User: The target is a UBC core domain-containing protein from a Heimdallarchaeota archaeon, or possibly one domain of it, and the binder is a 63-residue minibinder.

Target sequence: MSLRGNLVDRELEKLKKIFPDLQRKDFLQLKNKNKCVQLSFITTGKYACGHFDILIEFPYNYPVGSPKVWVQKPKILKNTPHVYGWDEDGHASICYLRPKKDWRLNFSSYETALLVEIWLRTYCRWTKTNVWDWPEAGVIDHIF

Starting binder: QKLDIDNYLLEVSKLDNSLESLEKLRDFLKEMKKEGVVDSKDAQYDINSLEEWIKEKKEEEKQ

The predicted pose of the binder on its target:
């Protein structure tokens, strides 16, 4: 019996709270067999720096394992804080939380998307001011 | 209080990251694997991940 047979339906329901036009067809399967979803973020405010193409990857042990988040476009600057690395296509794997400290079993891609939005806002500010204003401790407590 | 294997993702979404929640899920998956009601490889991956998380939480509590 599959442990995660209803993953797409569950995550779609939760993500529609932020992305009301999101559809089941926006969920894909990667070569490693993990499910993923592509999302478009638009930064706003004083330091807004554009449109971001984001991919949320659900690990094989999801939701025990927290999602991996890739910035597909634009290419994230090489010296950006809170980046794990880049794949062969130049997509950046970002550190939007501390997996075993911040993640909770009752979190979903909804909470992931909220944290990504904060990361992107922080990135945009950093590119314009050289200030990385990320609350290292307690980010989960501030948001949730 | 028994987790519903037919709706695993829903039942897991009711748990947080406390030691109690992690141990509850790990023990549930071990029982379901023992009874043969879930794919053994899938269950074992989650069990292994939970054991590592439980270990790390216990180490943090010692500090």

What does the site look like?

Advisor: It includes the target's N-terminal stretch from Met1 to Arg10, a loop from Tyr60 to Val64, and the segment from Pro99 to Asn106. The binder meets it with three helices and their connecting loops. All structures and binding outcomes here come from computational prediction, not measurement.

User: The first candidate is Glu56Pro. In the binder's third helix, Glu56 packs against the target's Lys100 and forms a salt bridge with it. What happens?

Advisor: Predicted binding is reduced, so the starting design remains the baseline. Pro56 has no steady target contact, and the binder's Trp53 loses its hydrogen bond to the Lys100 backbone. Proline both removes the charge and tends to distort helices, so either could be responsible.

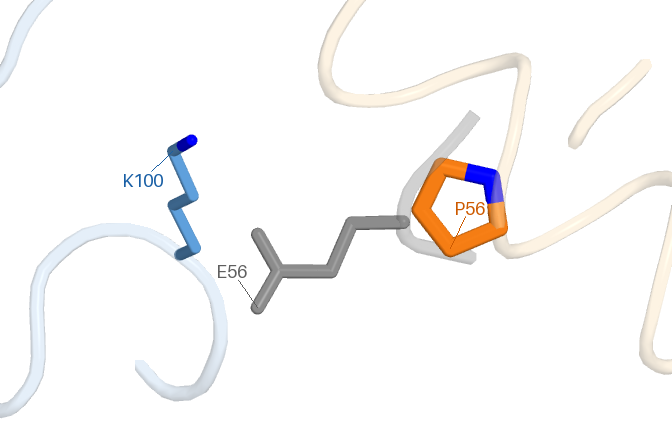
Glu56Pro beside the target's Lys100, with the old side chain gray, the new one orange and target residues blue. Only one of the repeated predictions is pictured each time, with dashes for its possible hydrogen bonds; only those that persist from model to model count as bonds in the text.

User: What about Ile5Ala, in the first helix? Ile5 only grazes the target's Met1 and Leu3.

Advisor: The modelled interface improves, and Ala5 joins the baseline. It packs against Leu3, while the binder's Asp39 gains a backbone hydrogen bond with Met1. The smaller side chain probably lets the target's N-terminus settle closer.

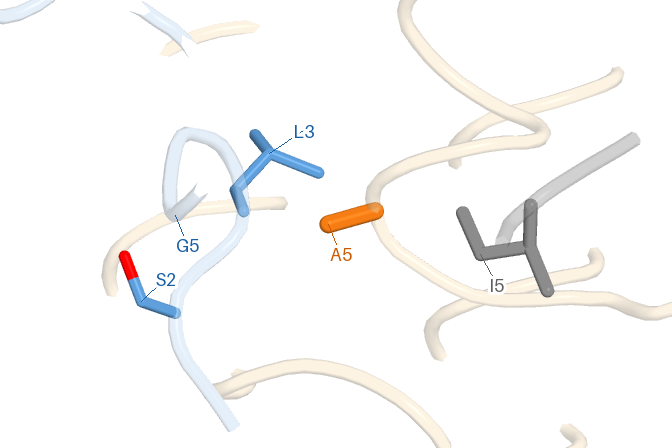
Ile5Ala near the target's Ser2, Leu3 and Gly5, with the old binder laid onto the new pose.

User: Asp46, in the third helix, makes a salt bridge with the target's Arg4 and rests against Asn61 and Val64. How does Asp46Ser fare?

Advisor: Predicted binding is essentially unchanged, and Asp46 stays. Serine loses the salt bridge and only brushes Asn61 and Val64, which suggests that this charge pair is dispensable here.

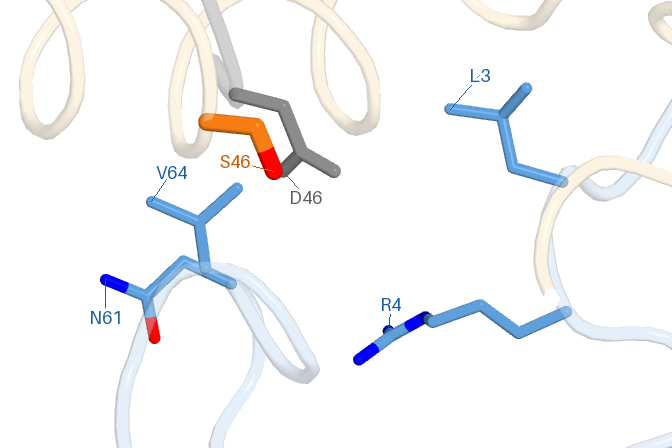
Asp46Ser with the target's Leu3, Arg4, Asn61 and Val64.

User: In the same helix, Asp42 packs against the target's Tyr60 and hydrogen-bonds to it. What does Asp42Glu do?

Advisor: This replacement is favored by the calculation and is carried forward. Glu42 packs against the target's Ser2 and Leu3, hydrogen-bonds to Ser2 and the Leu3 backbone, and forms a salt bridge with Arg4. One extra methylene apparently brings the carboxylate within reach of the N-terminal stretch.

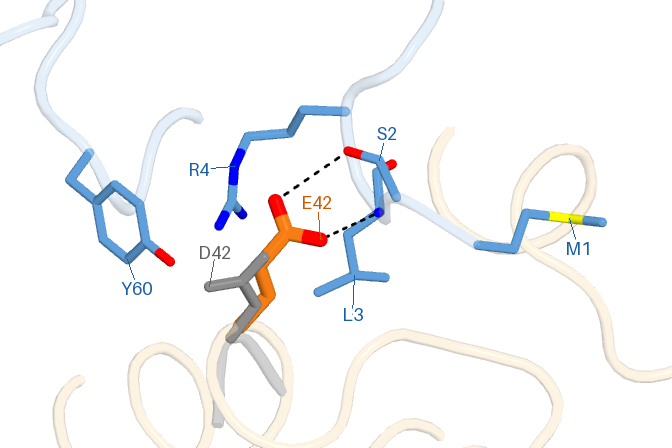
Asp42Glu among the target's Ser2, Leu3, Arg4 and Tyr60.

User: And Glu42Leu, at the position that now holds those contacts with the target's Ser2, Leu3 and Arg4?

Advisor: It is predicted to impair binding. Leucine packs only against the target's Tyr60, and the backbone bond between the binder's Asp39 and the target's Met1 disappears. A nonpolar side chain cannot accept hydrogen bonds, which likely loosens the hold on the N-terminus.

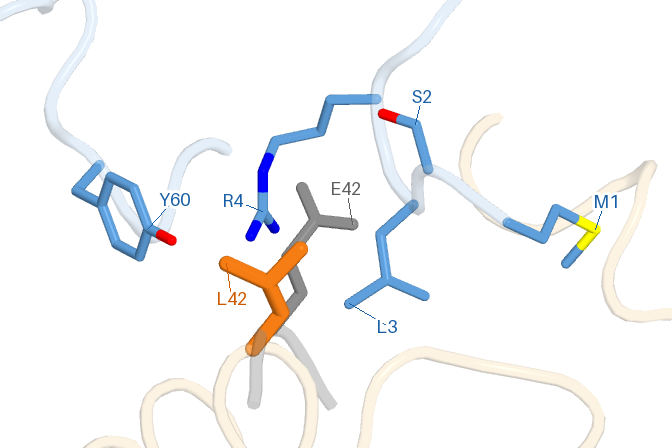
Glu42Leu with the target's Met1, Ser2, Leu3, Arg4 and Tyr60.

User: Asn17, in the loop after the first helix, hydrogen-bonds to the backbone of the target's Lys101 and Trp103 and packs against Trp103 and Arg104. What comes of Asn17Val?

Advisor: The modelled interface deteriorates sharply, and the binder can no longer be placed with confidence. Valine has no side-chain amide to bond with the target's backbone, so the loop plausibly loses an anchor.

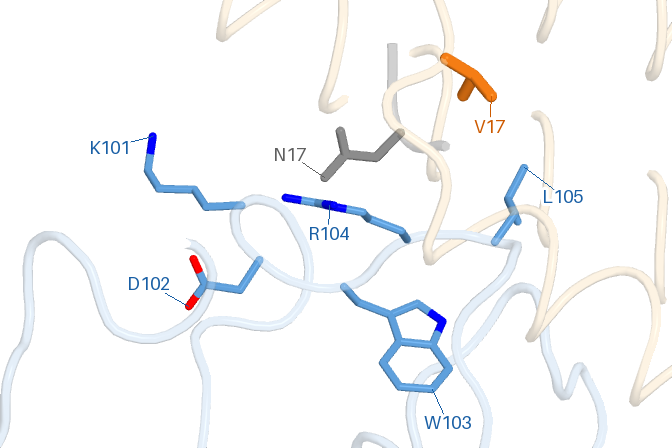
Asn17Val laid onto the earlier design's pose, near the target's Lys101, Trp103 and Arg104.

User: Leu29, in the second helix, touches the target's Leu3. How about Leu29Val?

Advisor: Predicted binding stays about the same, and the baseline keeps leucine. The shorter valine makes no lasting target contact, but other binder residues also surround Leu3 and may be enough.

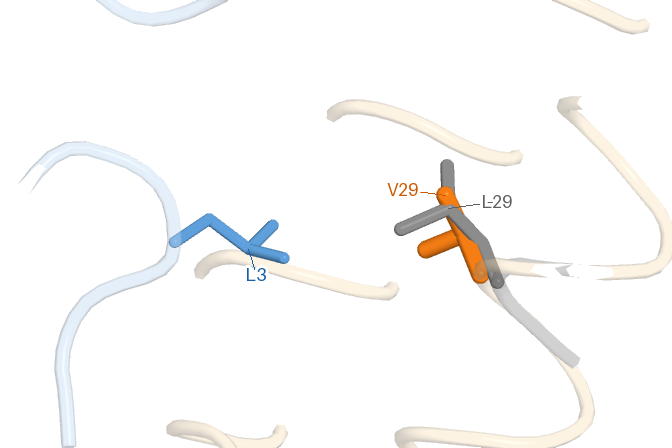
Leu29Val beside the target's Leu3.

User: Tyr8, in the first helix, also lies against the target's Leu3. What is the result of Tyr8Met?

Advisor: The calculation strongly disfavors it. Met8 still packs against Leu3, and although the binder's Asn17 loses its bond to the target's Lys101 backbone, the contacts do not readily explain so large a drop. The rigid ring may help support the binder's shape.

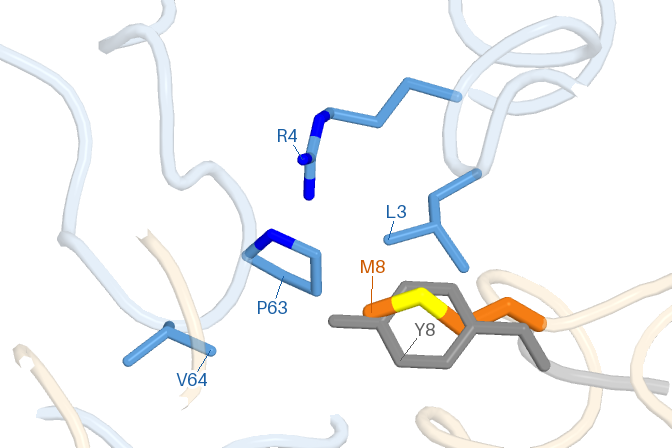
Tyr8Met with the target's Leu3, Arg4, Pro63 and Val64.

User: The loop residue Asp16 makes a backbone-to-backbone hydrogen bond with the target's Leu105. What follows from Asp16Tyr?

Advisor: Predicted binding is greatly reduced, and no reliable pose emerges. Tyrosine could in principle make the same backbone bond, so the cause may be its bulk, or the loss of an aspartate that helps shape the loop.

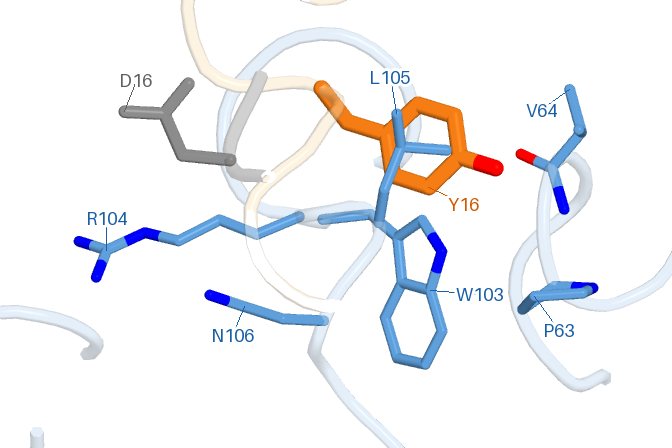
Asp16Tyr laid onto the earlier design's pose, near the target's Arg104, Leu105 and Asn106.

User: Glu42 still engages the target's Ser2, Leu3 and Arg4. What happens with Glu42Arg?

Advisor: The modelled interface deteriorates. Arg42 packs against the target's Leu3 and Tyr60 and hydrogen-bonds to the backbone of Tyr60 and Tyr62, but it puts a positive charge near Arg4. The binder's Asp46 also loses its salt bridge to Arg4. Repulsion and the lost N-terminal hydrogen bonds probably outweigh the gains.

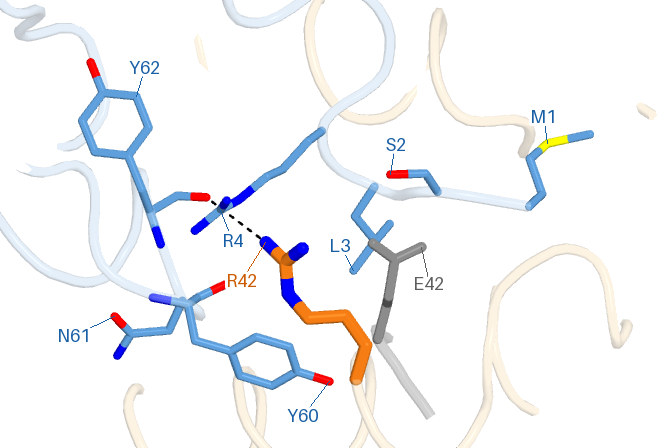
Glu42Arg with the target's Leu3, Arg4, Tyr60 and Tyr62.

User: Late in the third helix, Glu60 has only marginal contact with the target's Lys101 in the baseline. What about Glu60Met?

Advisor: Predicted binding is effectively unchanged, so it is not adopted. Methionine packs against Lys101, but contact with a flexible lysine at the rim seems to add little.

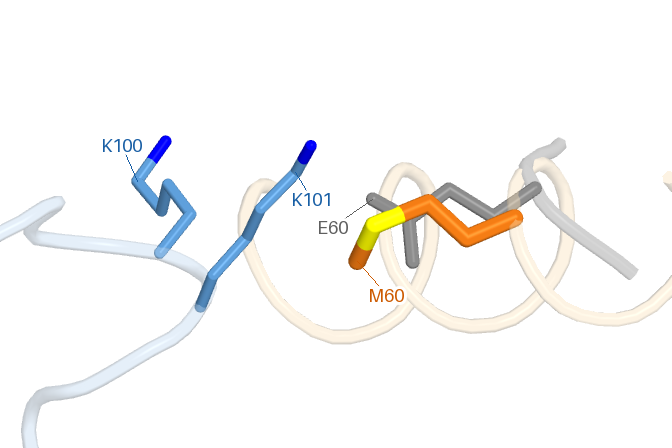
Glu60Met near the target's Lys100 and Lys101.

User: Leu15, in the loop, packs against the target's Leu105, and its backbone hydrogen-bonds with Asn106. How does Leu15Val do?

Advisor: It is predicted to impair binding severely. Valine still touches Leu105, but the Asn106 bonds vanish, as do those from the binder's Asp16 to Leu105 and Asn17 to Lys101. Branching close to the backbone may push the whole loop out of alignment.

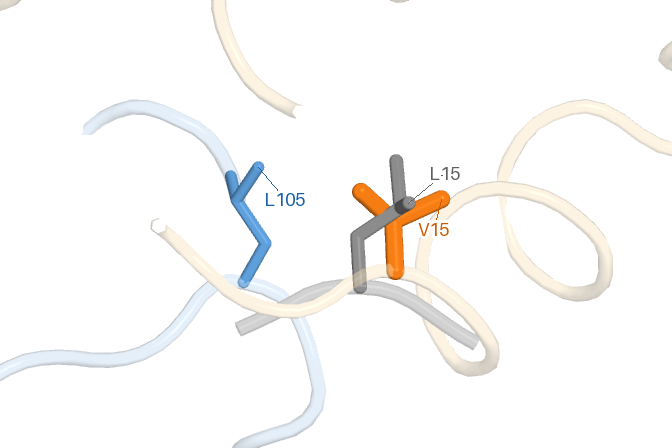
Leu15Val against the target's Leu105.

User: Back at Glu60, with its faint contact to the target's Lys101, what does Glu60Asp give?

Advisor: The calculation shows no clear preference, and Glu60 stays. Aspartate forms a salt bridge with Lys101, yet like methionine it brings no evident benefit, so this position appears tolerant.

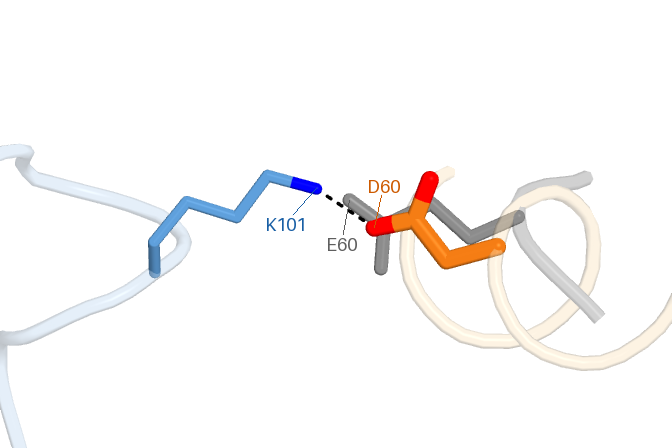
Glu60Asp beside the target's Lys101.

User: Trp53, in the third helix, packs against the target's Val64, Lys100 and Trp103 and hydrogen-bonds to the Lys100 backbone. What about Trp53Lys?

Advisor: This candidate is disfavored by the calculation. Lysine keeps only the Val64 contact, and the binder's Leu15 lets go of the target's Leu105 and Asn106. A thin, charged chain presumably cannot fill the space that the broad indole ring occupies.

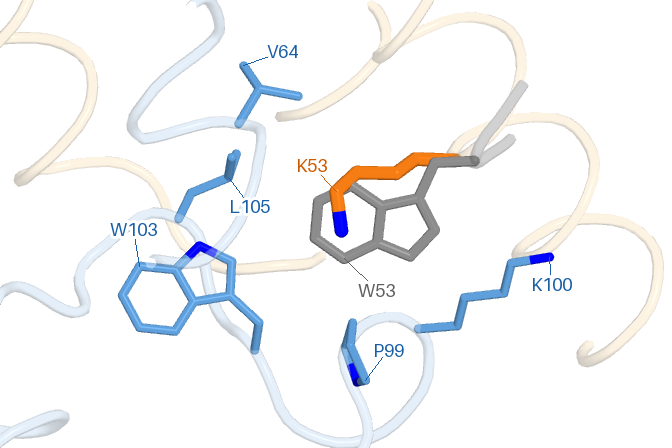
Trp53Lys among the target's Val64, Lys100, Trp103 and Leu105.

User: Tyr45, on the same helix, rests on the target's Tyr60 and Asn61. How does Tyr45Met compare?

Advisor: Predicted binding holds roughly steady, and the baseline is kept. Methionine retains the Tyr60 contact but not the one with Asn61, so an aromatic ring seems optional here.

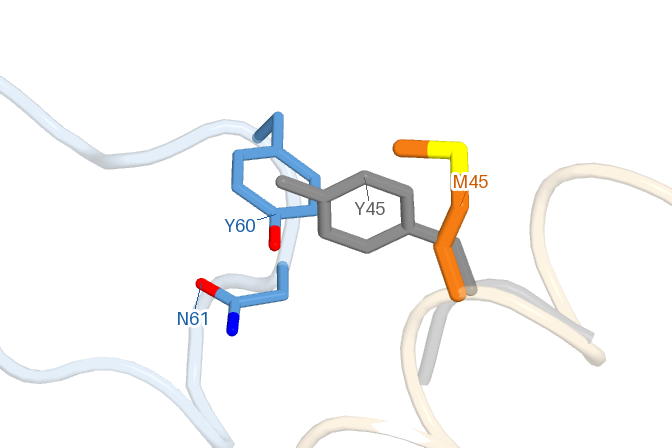
Tyr45Met with the target's Tyr60 and Asn61.

User: Ser13, in the first helix, hardly reaches the target's Asn106. And Ser13Gln?

Advisor: The modelled interface is about as good as before, and Ser13 remains. Glutamine also just skims Asn106, so its extra length apparently finds no useful partner.

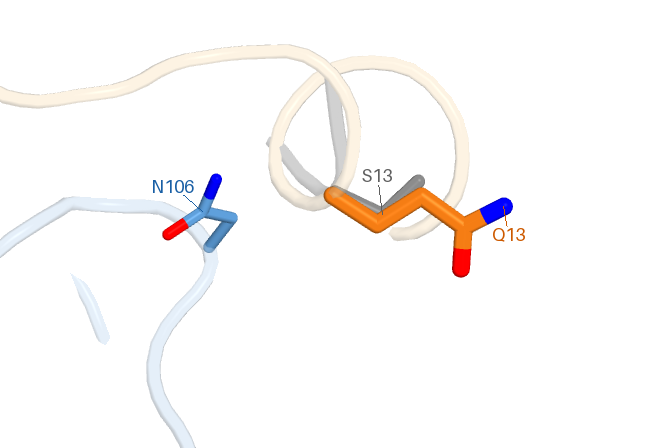
Ser13Gln near the target's Asn106.

User: Leu9, also in the first helix, now makes only glancing contact with the target's Asn6 and Arg10. What does Leu9His do?

Advisor: Predicted binding is improved, and His9 enters the baseline. It packs against the target's Arg4 and Arg10 and hydrogen-bonds to Arg10 and to the backbone of Leu3 and Arg4. Imidazole can both donate and accept hydrogen bonds, which likely suits this polar patch better than leucine does.

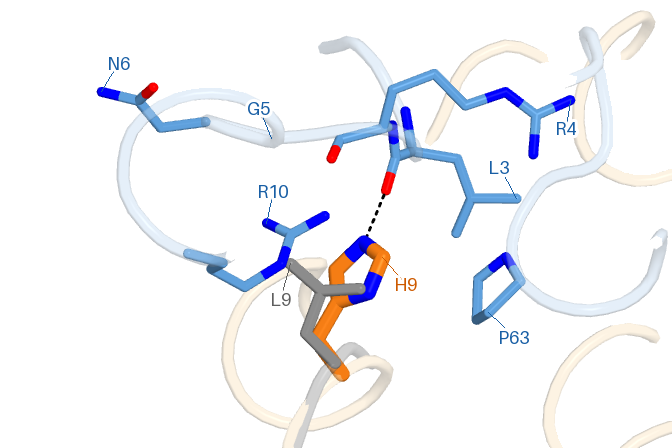
Leu9His with the target's Leu3, Arg4, Asn6 and Arg10.

User: Which design is best overall?

Advisor: The one carrying Ile5Ala, Asp42Glu and Leu9His. Its predicted binding is greatly improved over the start, and its interface is modelled with confidence.

Final binder: QKLDADNYHLEVSKLDNSLESLEKLRDFLKEMKKEGVVDSKEAQYDINSLEEWIKEKKEEEKQ

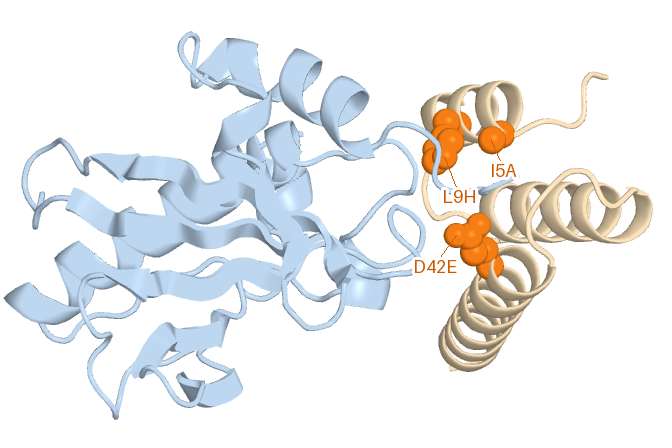
The final complex, with the target pale blue, the binder pale orange and the side chains that differ from the start as orange spheres.

User: So what does this target want from a binder?

Advisor: The predictions favor a hold on two regions. At the target's N-terminal stretch, they favor a small residue at binder position 5, tyrosine at 8, histidine at 9 and glutamate at 42. In the final model, Glu42 keeps its hydrogen bonds to the target's Ser2 and Leu3 but only packs against Arg4, so reach and hydrogen bonding may matter more than a salt bridge.

Along the target's Lys100 to Asn106, they favor keeping the binder's Leu15, Asp16 and Asn17, which bond to the target's backbone, with the large aromatic Trp53 nearby and Glu56 rather than proline. Binder positions 13, 29, 45, 46 and 60 tolerate the replacements tried. The changes to avoid, by these predictions, are valine or a bulky ring in the 15 to 17 loop, methionine at 8, a nonpolar or positive residue at 42, lysine at 53 and proline within the third helix.